Researcher: The target is a phage tail E family protein from Rhodospirillaceae: MTNTNTVTVKFKVPLPYGDALLEELTLRKPKAGDLRGLKMSGLIELDVDTILKIVPRIASPHVVEAQLWELEADDLARLSNGVVGFFQ

The starting antibody Fv is: VH: QVQLQQSGAEVKKPGESLKISCKGSGYTFTYPVYGWVRQMPGKGLEWMGIIYPRISFIRYSPSFQGQVTISADKSISTAYMQWSSLKASDTAMYYCARASVTIKFRGGSYRYEYKEIWGQGTMVTVSS VL: DIQMTQSPSTLSASVGDRVTITCRASQSLYNNLAWYQQKPGKAPKLLIYQGNILQSGVPSRFSGSESGTEFTLTISSLQPDDFATYYCQQSLIYPHTFGQGTKLEIK

Modelled complex:
Amino acid sequence: MTNTNTVTVKFKVPLPYGDALLEELTLRKPKAGDLRGLKMSGLIELDVDTILKIVPRIASPHVVEAQLWELEADDLARLSNGVVGFFQ
Amino acid sequence: QVQLQQSGAEVKKPGESLKISCKGSGYTFTYPVYGWVRQMPGKGLEWMGIIYPRISFIRYSPSFQGQVTISADKSISTAYMQWSSLKASDTAMYYCARASVTIKFRGGSYRYEYKEIWGQGTMVTVSS
Amino acid sequence: DIQMTQSPSTLSASVGDRVTITCRASQSLYNNLAWYQQKPGKAPKLLIYQGNILQSGVPSRFSGSESGTEFTLTISSLQPDDFATYYCQQSLIYPHTFGQGTKLEIK
Repeated sequence: MTNTNTVTVKFKVPLPYGDALLEELTLRKPKAGDLRGLKMSGLIELDVDTILKIVPRIASPHVVEAQLWELEADDLARLSNGVVGFFQ
Repeated sequence: QVQLQQSGAEVKKPGESLKISCKGSGYTFTYPVYGWVRQMPGKGLEWMGIIYPRISFIRYSPSFQGQVTISADKSISTAYMQWSSLKASDTAMYYCARASVTIKFRGGSYRYEYKEIWGQGTMVTVSS
Repeated sequence: DIQMTQSPSTLSASVGDRVTITCRASQSLYNNLAWYQQKPGKAPKLLIYQGNILQSGVPSRFSGSESGTEFTLTISSLQPDDFATYYCQQSLIYPHTFGQGTKLEIK
């Protein structure tokens, strides 16, 4: 069975990551602890600030919010859809 | 075989310009990234800056911002560093490093795989 | 900027000794730390990346660990080839700061 507890988001424009470029990020399904301090409405409505706060908590490899600021807008949308998919 | 070849040693006078190169060959890195490191005689390693040619992105250490120019030519897998006006304090060994990362599925989980190679260094001597 | 404080600056040890080199960061790095070995006249050689992942071809006597903002490089049993200068480097936030180095010398 395909495991629905993870999703891999592939970037059109690779993301700067330390001394390398990331072509993709793998997200695990969030648990309640991962959502602390965040609004469910922000996640469902694709609020950019909320997306940029949750991704560091669930991504592999680990990224920090500041690294995500370099995403192109369409890649941010792809990442956001990956997050929201866990709630649908 | 993977290699990263830097241009040869340079002996210059203050005020002269210089452009040194760092050329990769062999194994093809997916979206290669080039970093530059200075080592003054008898001193430690200093991060100078990094270029991500695939996305046309450059970041300098504040200590080197405005002092050097980092560039790359993707078509020949080459990164460059250049000075418009050398100073005696620029006397140092200059290393470049080339890197990439991939994520692979192994043993039921995703594994981070980092590959990095270093050039042999370019000695730059600036003296009257 | 992330400050990287490496200790000790110089370490004298004998073949067979267990040695530990410490690097302290001014903030958490989330395993974005590498260890390098450098011998005189040679380019640095990557030993460990992502805090504790051994680079291919590096002997298993080398290991890395992280506790909070402290990172350690451990050599479990020194060999003659291990006398060199060691550097840590963080790559979380620009500039990608190196520690000042630890020279490991024969006692």

Where does it sit?

Modeller: Mainly across target residues Pro16 to Leu21, reaching His62, Val64 and Glu70. All structures and outcomes here are computed, not measured. Numbering is sequential along each chain. Binder residues carry VH or VL; the rest are the target's.

Researcher: What is your verdict on VH Tyr52→Lys, VH Phe57→Ile and VL Leu92→Tyr: help, hindrance or neither?

Modeller: A large predicted hindrance. In the reference, our best design so far, both VH rings rest on Pro16, VH Tyr52 hydrogen-bonds to Gly18's backbone, and VL Leu92 touches Val64. This candidate has no reliable pose. Losing both rings may matter, but the replacements cannot be separated.

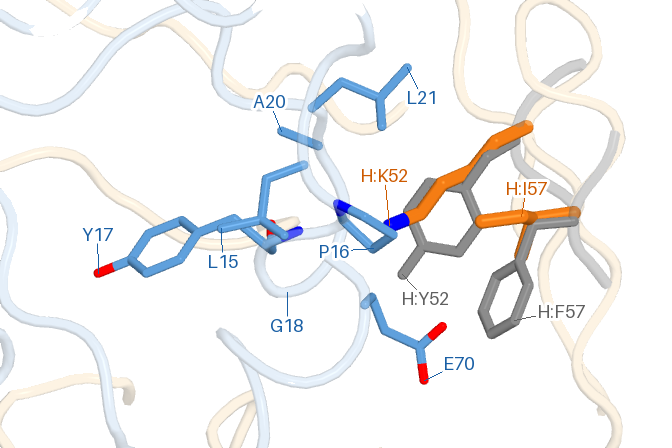
VH Tyr52→Lys and VH Phe57→Ile near Pro16, Leu21 and Glu70, with old side chains gray, new ones orange and target residues blue. Here and below, any dashes link polar atoms that lie close in one sampled model; the text counts only contacts that most of the models share.

Researcher: Will VH Ile55→Phe, VL Tyr30→Leu and VL Ser91→Thr let the binder engage more strongly?

Modeller: No, less strongly, as modelled. VH Ile55 lies against Val13, Pro16 and Leu21, whereas phenylalanine meets Pro14 and Glu23 in a shifted pose. VL Leu30 loses His62, and VL Thr91 leans on Gly18. The larger ring may fit that hydrophobic patch poorly.

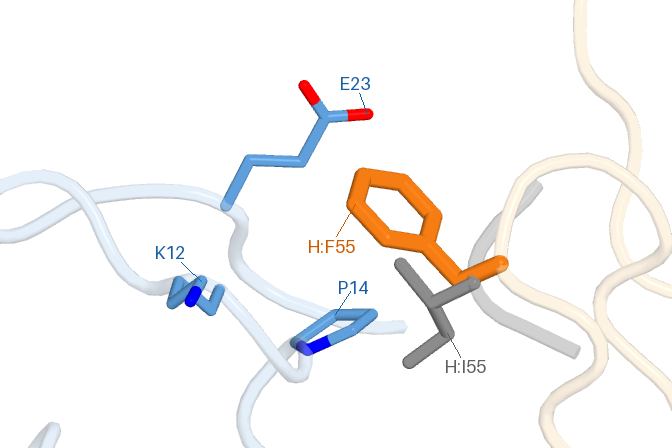
VH Ile55→Phe beside Pro14 and Glu23.

Researcher: Is the binder improved by VH Ile50→Pro?

Modeller: It appears not; predicted binding worsens greatly. The isoleucine sits against Asp19, and with proline no convincing pose emerges. Proline lacks a backbone NH and may distort the strand leading into CDR-H2.

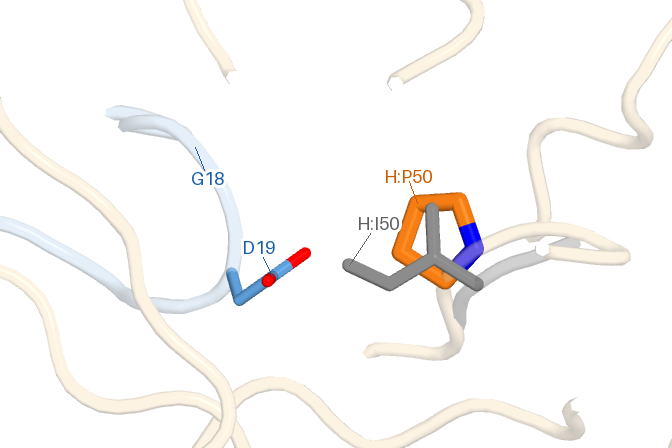
VH Ile50→Pro near Gly18 and Asp19.

Researcher: With VH Val33→Pro, VH Tyr52→Asn and VH Tyr110→Leu, which way does binding move?

Modeller: Downward, in the prediction. VH Pro33 loses Asp19, and VH Asn52 keeps Leu21 but gives up Pro16 and Gly18. VH Leu110 settles on Thr26 as the pose shifts. Thinner coverage of the central stretch is a plausible cause.

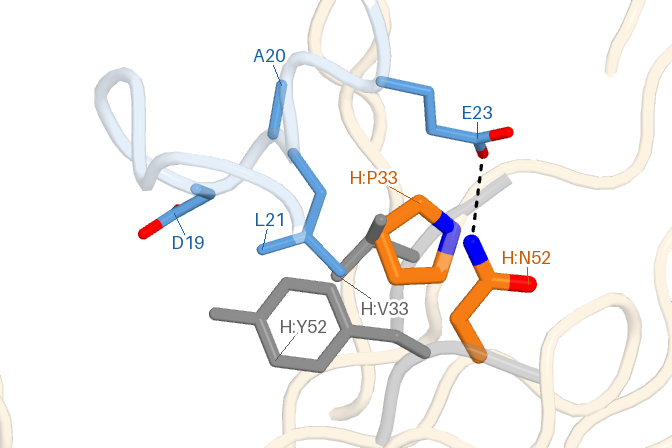
VH Tyr52→Asn and VH Val33→Pro near Asp19, Ala20 and Leu21.

Researcher: Can VH Tyr31→Arg, VH Ile50→Val and VH Ile103→Val out-bind the reference?

Modeller: No, the candidate is predicted to fall short. The original residues touch Leu21 and Glu23, Asp19, and Glu24, respectively. Arginine could in principle pair with Glu23, but the new pose is too uncertain to interpret.

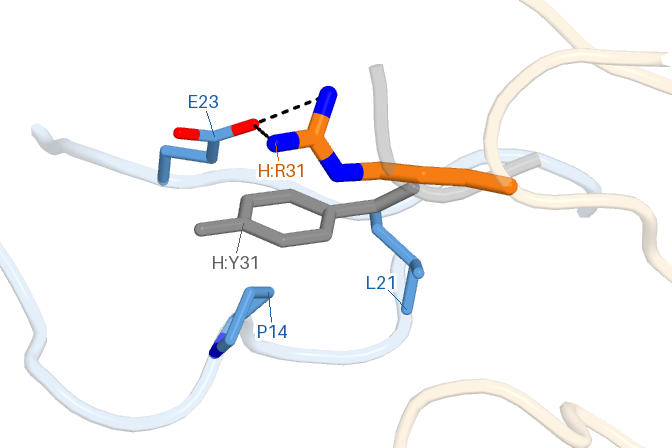
VH Tyr31→Arg near Pro14, Leu21 and Glu23.

Researcher: Is it correct that VH Ile55→Val outperforms the reference?

Modeller: Incorrect; computed performance is about on par. Valine keeps Val13 and trades Pro16 and Leu21 for Pro14, so a smaller branched side chain seems adequate. Isoleucine stays.

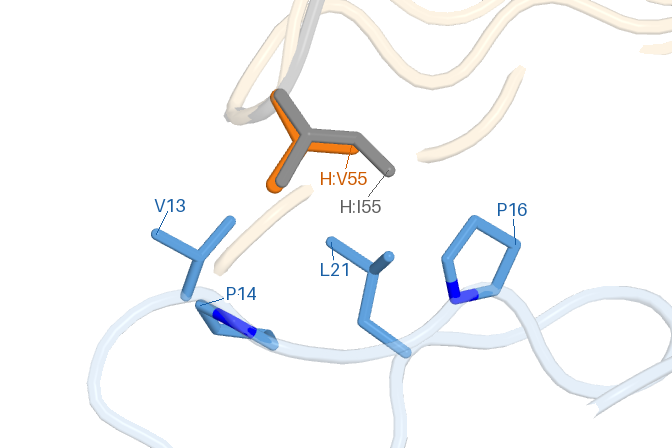
VH Ile55→Val among Val13, Pro14, Pro16 and Leu21.

Researcher: Your verdict on VH Tyr52→Phe, VH Phe57→Tyr and VH Val101→Arg?

Modeller: A predicted help, and this becomes the reference. VH Phe52 gives up the Gly18 hydrogen bond but covers Pro16 and Asp19 through Leu21. VH Tyr57 adds a hydrogen bond to Glu70. In CDR-H3, VH Arg101 keeps valine's Ala20 contact and forms a salt bridge with Asp19, while VH Arg54 pairs with Glu23. These polar partners suit an acidic surface, though no replacement earns sole credit.

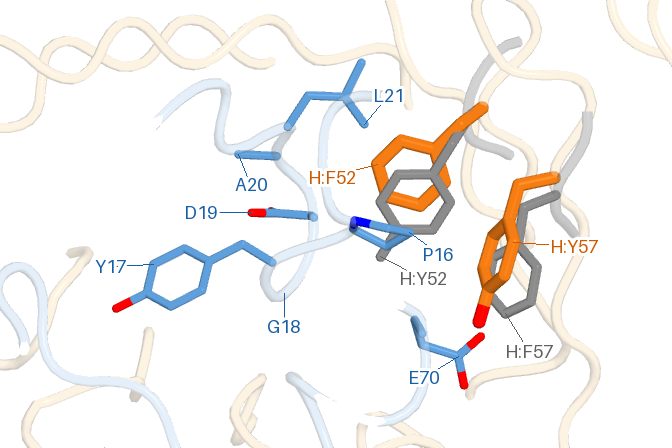
VH Tyr52→Phe and VH Phe57→Tyr near Pro16, Asp19, Leu21 and Glu70.

Researcher: Will VH Ile50→Thr, VH Ile55→Val and VH Tyr110→Thr strengthen engagement?

Modeller: No, predicted engagement is far weaker, with no dependable pose. VH Tyr110 in the reference hydrogen-bonds to Thr26 and lies on Ser60 and Pro61. Since VH Val55 is tolerated alone, suspicion falls on shortening that tyrosine or VH Ile50.

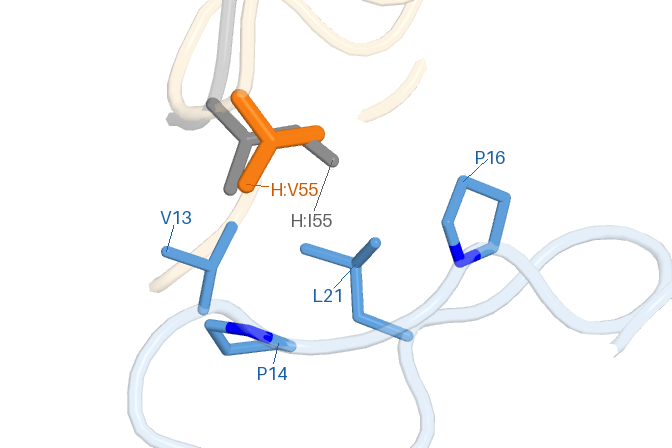
VH Ile55→Val near Val13, Pro16 and Leu21.

Researcher: Do VH Ile50→Val, VH Arg54→Ile and VL Tyr30→Gly improve the binder?

Modeller: It appears not; modelled binding worsens sharply, and the placement is unresolved. The replacements remove the charge that pairs with Glu23 and the ring against His62 and Val64. Again, replacing VH Ile50 coincides with an uncertain pose.

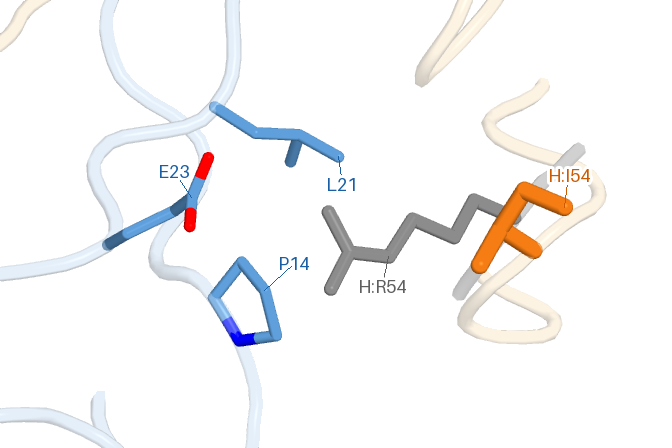
VH Arg54→Ile near Pro14, Leu21 and Glu23.

Researcher: Which direction for VH Ile103→Leu, VH Tyr110→Trp and VL His96→Leu?

Modeller: Upward: predicted binding improves, and all three carry forward. VL Leu96 extends histidine's Gly18 contact to Asp19. VH Trp110 moves from Thr26, Ser60 and Pro61 to Glu24, and VH Leu103 makes no lasting contact in this prediction. The Glu23 salt bridge and Glu70 hydrogen bond disappear, so the contacts do not readily explain the gain.

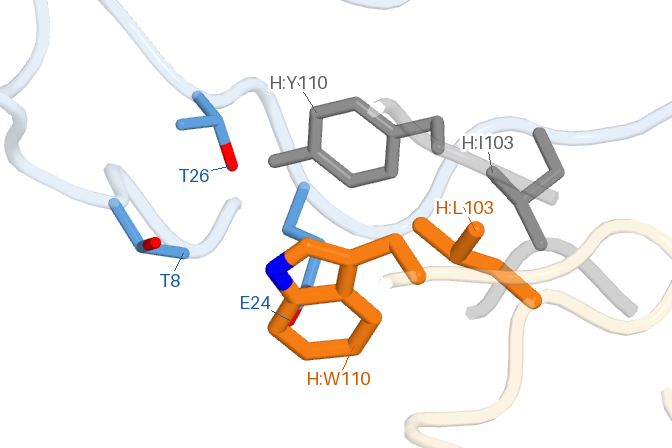
VH Tyr110→Trp and VH Ile103→Leu near Glu24 and Thr26.

Researcher: Can VL Leu92→Phe out-bind the reference?

Modeller: Yes, it is predicted to, and it becomes the reference. This CDR-L3 position keeps its Val64 contact and backbone hydrogen bond to Gln67, and the ring also reaches Tyr17. That added aromatic packing probably contributes, as may VH Glu116 no longer sitting near the like-charged Asp19.

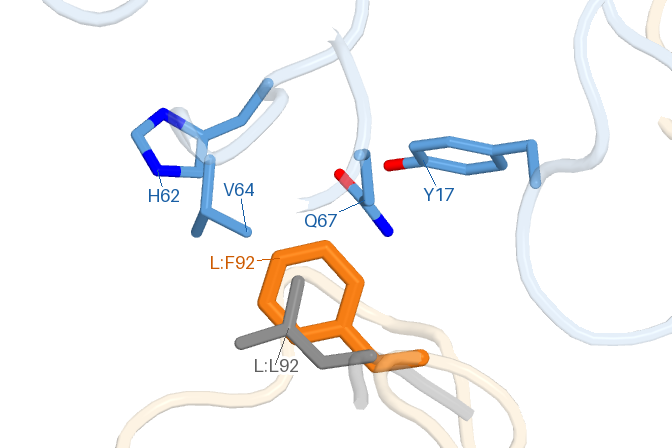
VL Leu92→Phe among Tyr17, Val64 and Gln67.

Researcher: Is it correct that VH Phe52→His, VL Tyr30→Asp and VL Asn32→Phe outperform the reference?

Modeller: Incorrect; the candidate underperforms badly in the prediction. VH His52 keeps Leu21 but loses Asp19 and Ala20. VL Phe32 replaces a hydrogen bond to Tyr17 with packing. VL Asp30 still touches His62, but brings negative charge toward an acidic target. Any of these could contribute.

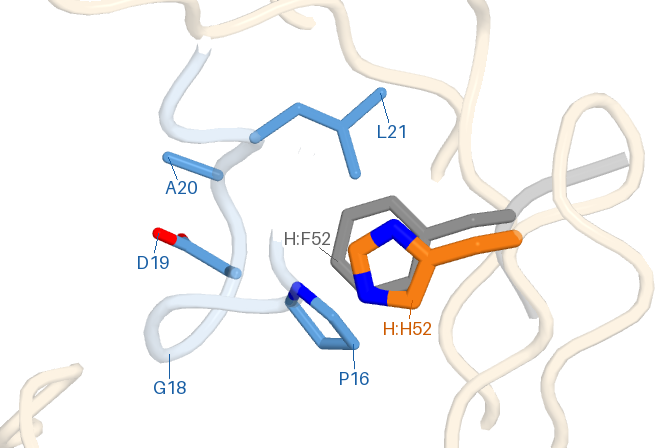
VH Phe52→His near Asp19, Ala20 and Leu21.

Researcher: Are VH Tyr57→Pro, VH Leu103→Phe and VL Leu96→Thr a help or a hindrance?

Modeller: A predicted hindrance. VH Pro57 abandons Pro16 and Glu70. In the current reference, VH Leu103 nestles against Tyr17 and Leu22 and pairs backbone to backbone with Leu21; phenylalanine only grazes Glu23. VL Thr96 gains a hydrogen bond to Asp19, apparently too little compensation.

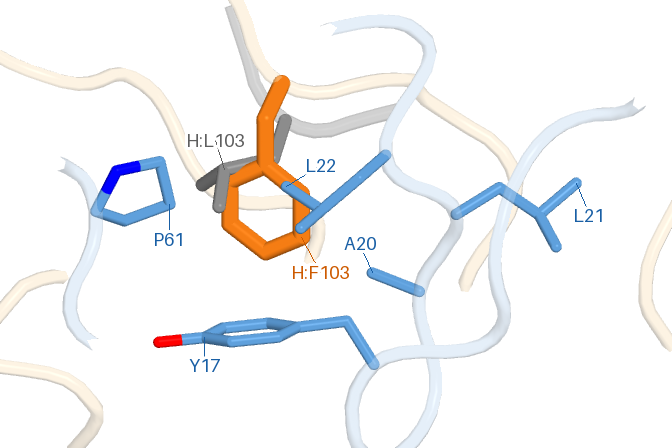
VH Leu103→Phe near Tyr17, Leu21 and Leu22.

Researcher: Will VH Val33→Ser, VH Arg59→Tyr and VL Tyr30→Arg give stronger engagement?

Modeller: No, weaker by prediction. VH Ser33 gains a hydrogen bond to Asp19's backbone, VH Tyr59 loses a faint Glu70 contact, and VL Arg30 keeps His62. VH Glu116 again approaches Asp19, which may add repulsion, but the cause is unclear.

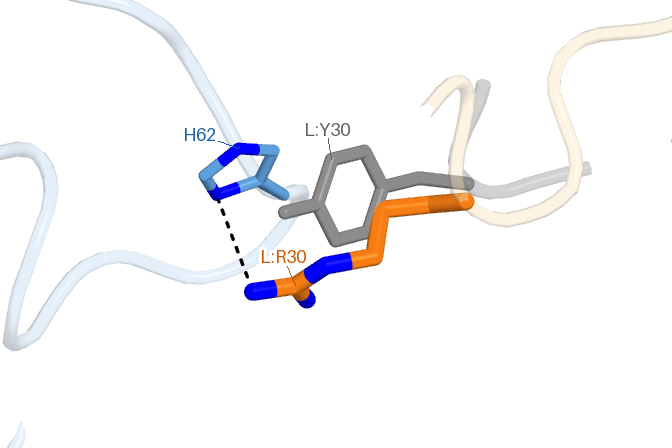
VL Tyr30→Arg beside His62.

Researcher: Is the binder improved by VH Leu103→Met, VH Tyr112→Asn and VL Tyr94→Val?

Modeller: It appears not; predicted binding barely changes, and the reference stands. Flexible VH Met103 preserves leucine's contacts and adds Ala20, which VH Asn112 loses. VL Val94 drops the hydrogen bond to Gly18, while new backbone bonds form to Gly18 and Glu24. Gains and losses may cancel.

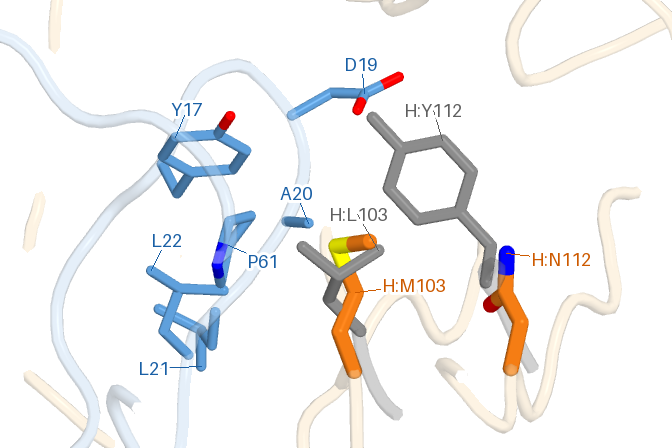
VH Leu103→Met and VH Tyr112→Asn near Tyr17, Ala20 and Leu22.

Researcher: For VH Phe105→Leu, VH Tyr114→Asn and VL Ser91→Asn, which way does binding go?

Modeller: Upward, as computed, and all three are kept. VL Ser91 only brushes Tyr17 through Asp19, whereas asparagine's longer amide hydrogen-bonds to Asp19. Neither VH position contacts the target much before or after, though VH Trp110 gains Leu25 and VH Ile50 leaves Asp19. The new bond is a plausible contributor, but is not isolated.

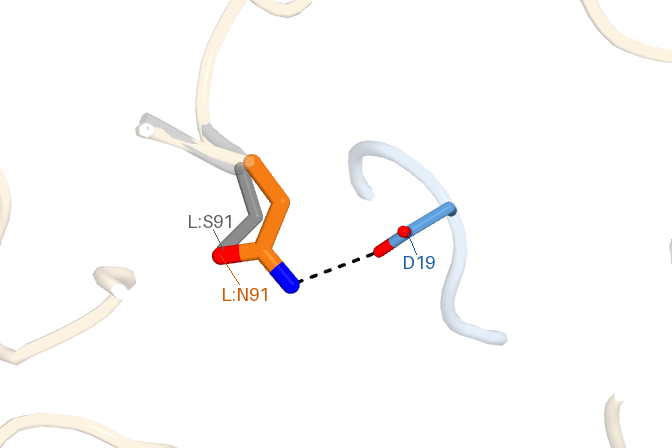
VL Ser91→Asn beside Asp19.

Researcher: Which design is best overall?

Modeller: That last candidate, which has a confident modelled interface and is predicted to bind far better than the start: VH: QVQLQQSGAEVKKPGESLKISCKGSGYTFTYPVYGWVRQMPGKGLEWMGIIFPRISYIRYSPSFQGQVTISADKSISTAYMQWSSLKASDTAMYYCARASRTLKLRGGSWRYENKEIWGQGTMVTVSS VL: DIQMTQSPSTLSASVGDRVTITCRASQSLYNNLAWYQQKPGKAPKLLIYQGNILQSGVPSRFSGSESGTEFTLTISSLQPDDFATYYCQQNFIYPLTFGQGTKLEIK

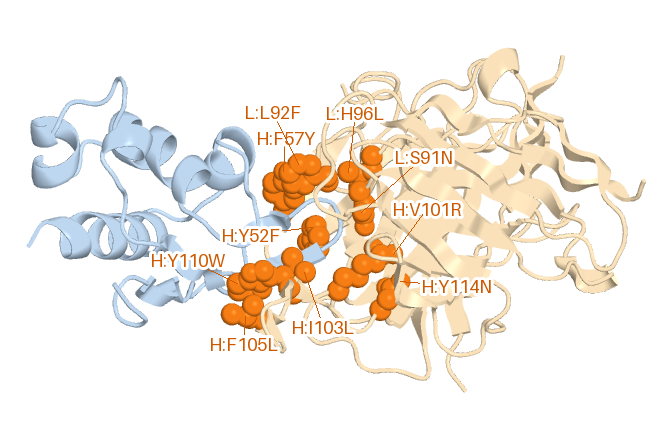
The final complex, with the target pale blue, the binder pale orange and side chains that differ from the start as orange spheres.

Researcher: What does this target want from a binder?

Modeller: The predictions favor polar partners for its acids: VH Arg101 and VL Asn91 at Asp19, and VH Lys104 at Glu23. Around them they favor aromatic packing: VH Phe52 over Asp19 to Leu21, VH Tyr57 on Pro16, VH Trp110 across Leu22, Leu25 and Pro61, and VL Phe92 between Tyr17 and Val64. Only that last gain is isolated.

Aliphatic side chains suit VH 55 and VL 96, and leucine or methionine suits VH 103, whose backbone pairs with Leu21. Keep VH Ile50, possibly for structural support, and VL Tyr30 against His62. Avoid proline at VH 50 above all. On the weaker evidence of combined replacements, also avoid polar or charged residues in place of the ring at VH 52, removing the ring at VH 57, and phenylalanine at VH 55 or VH 103.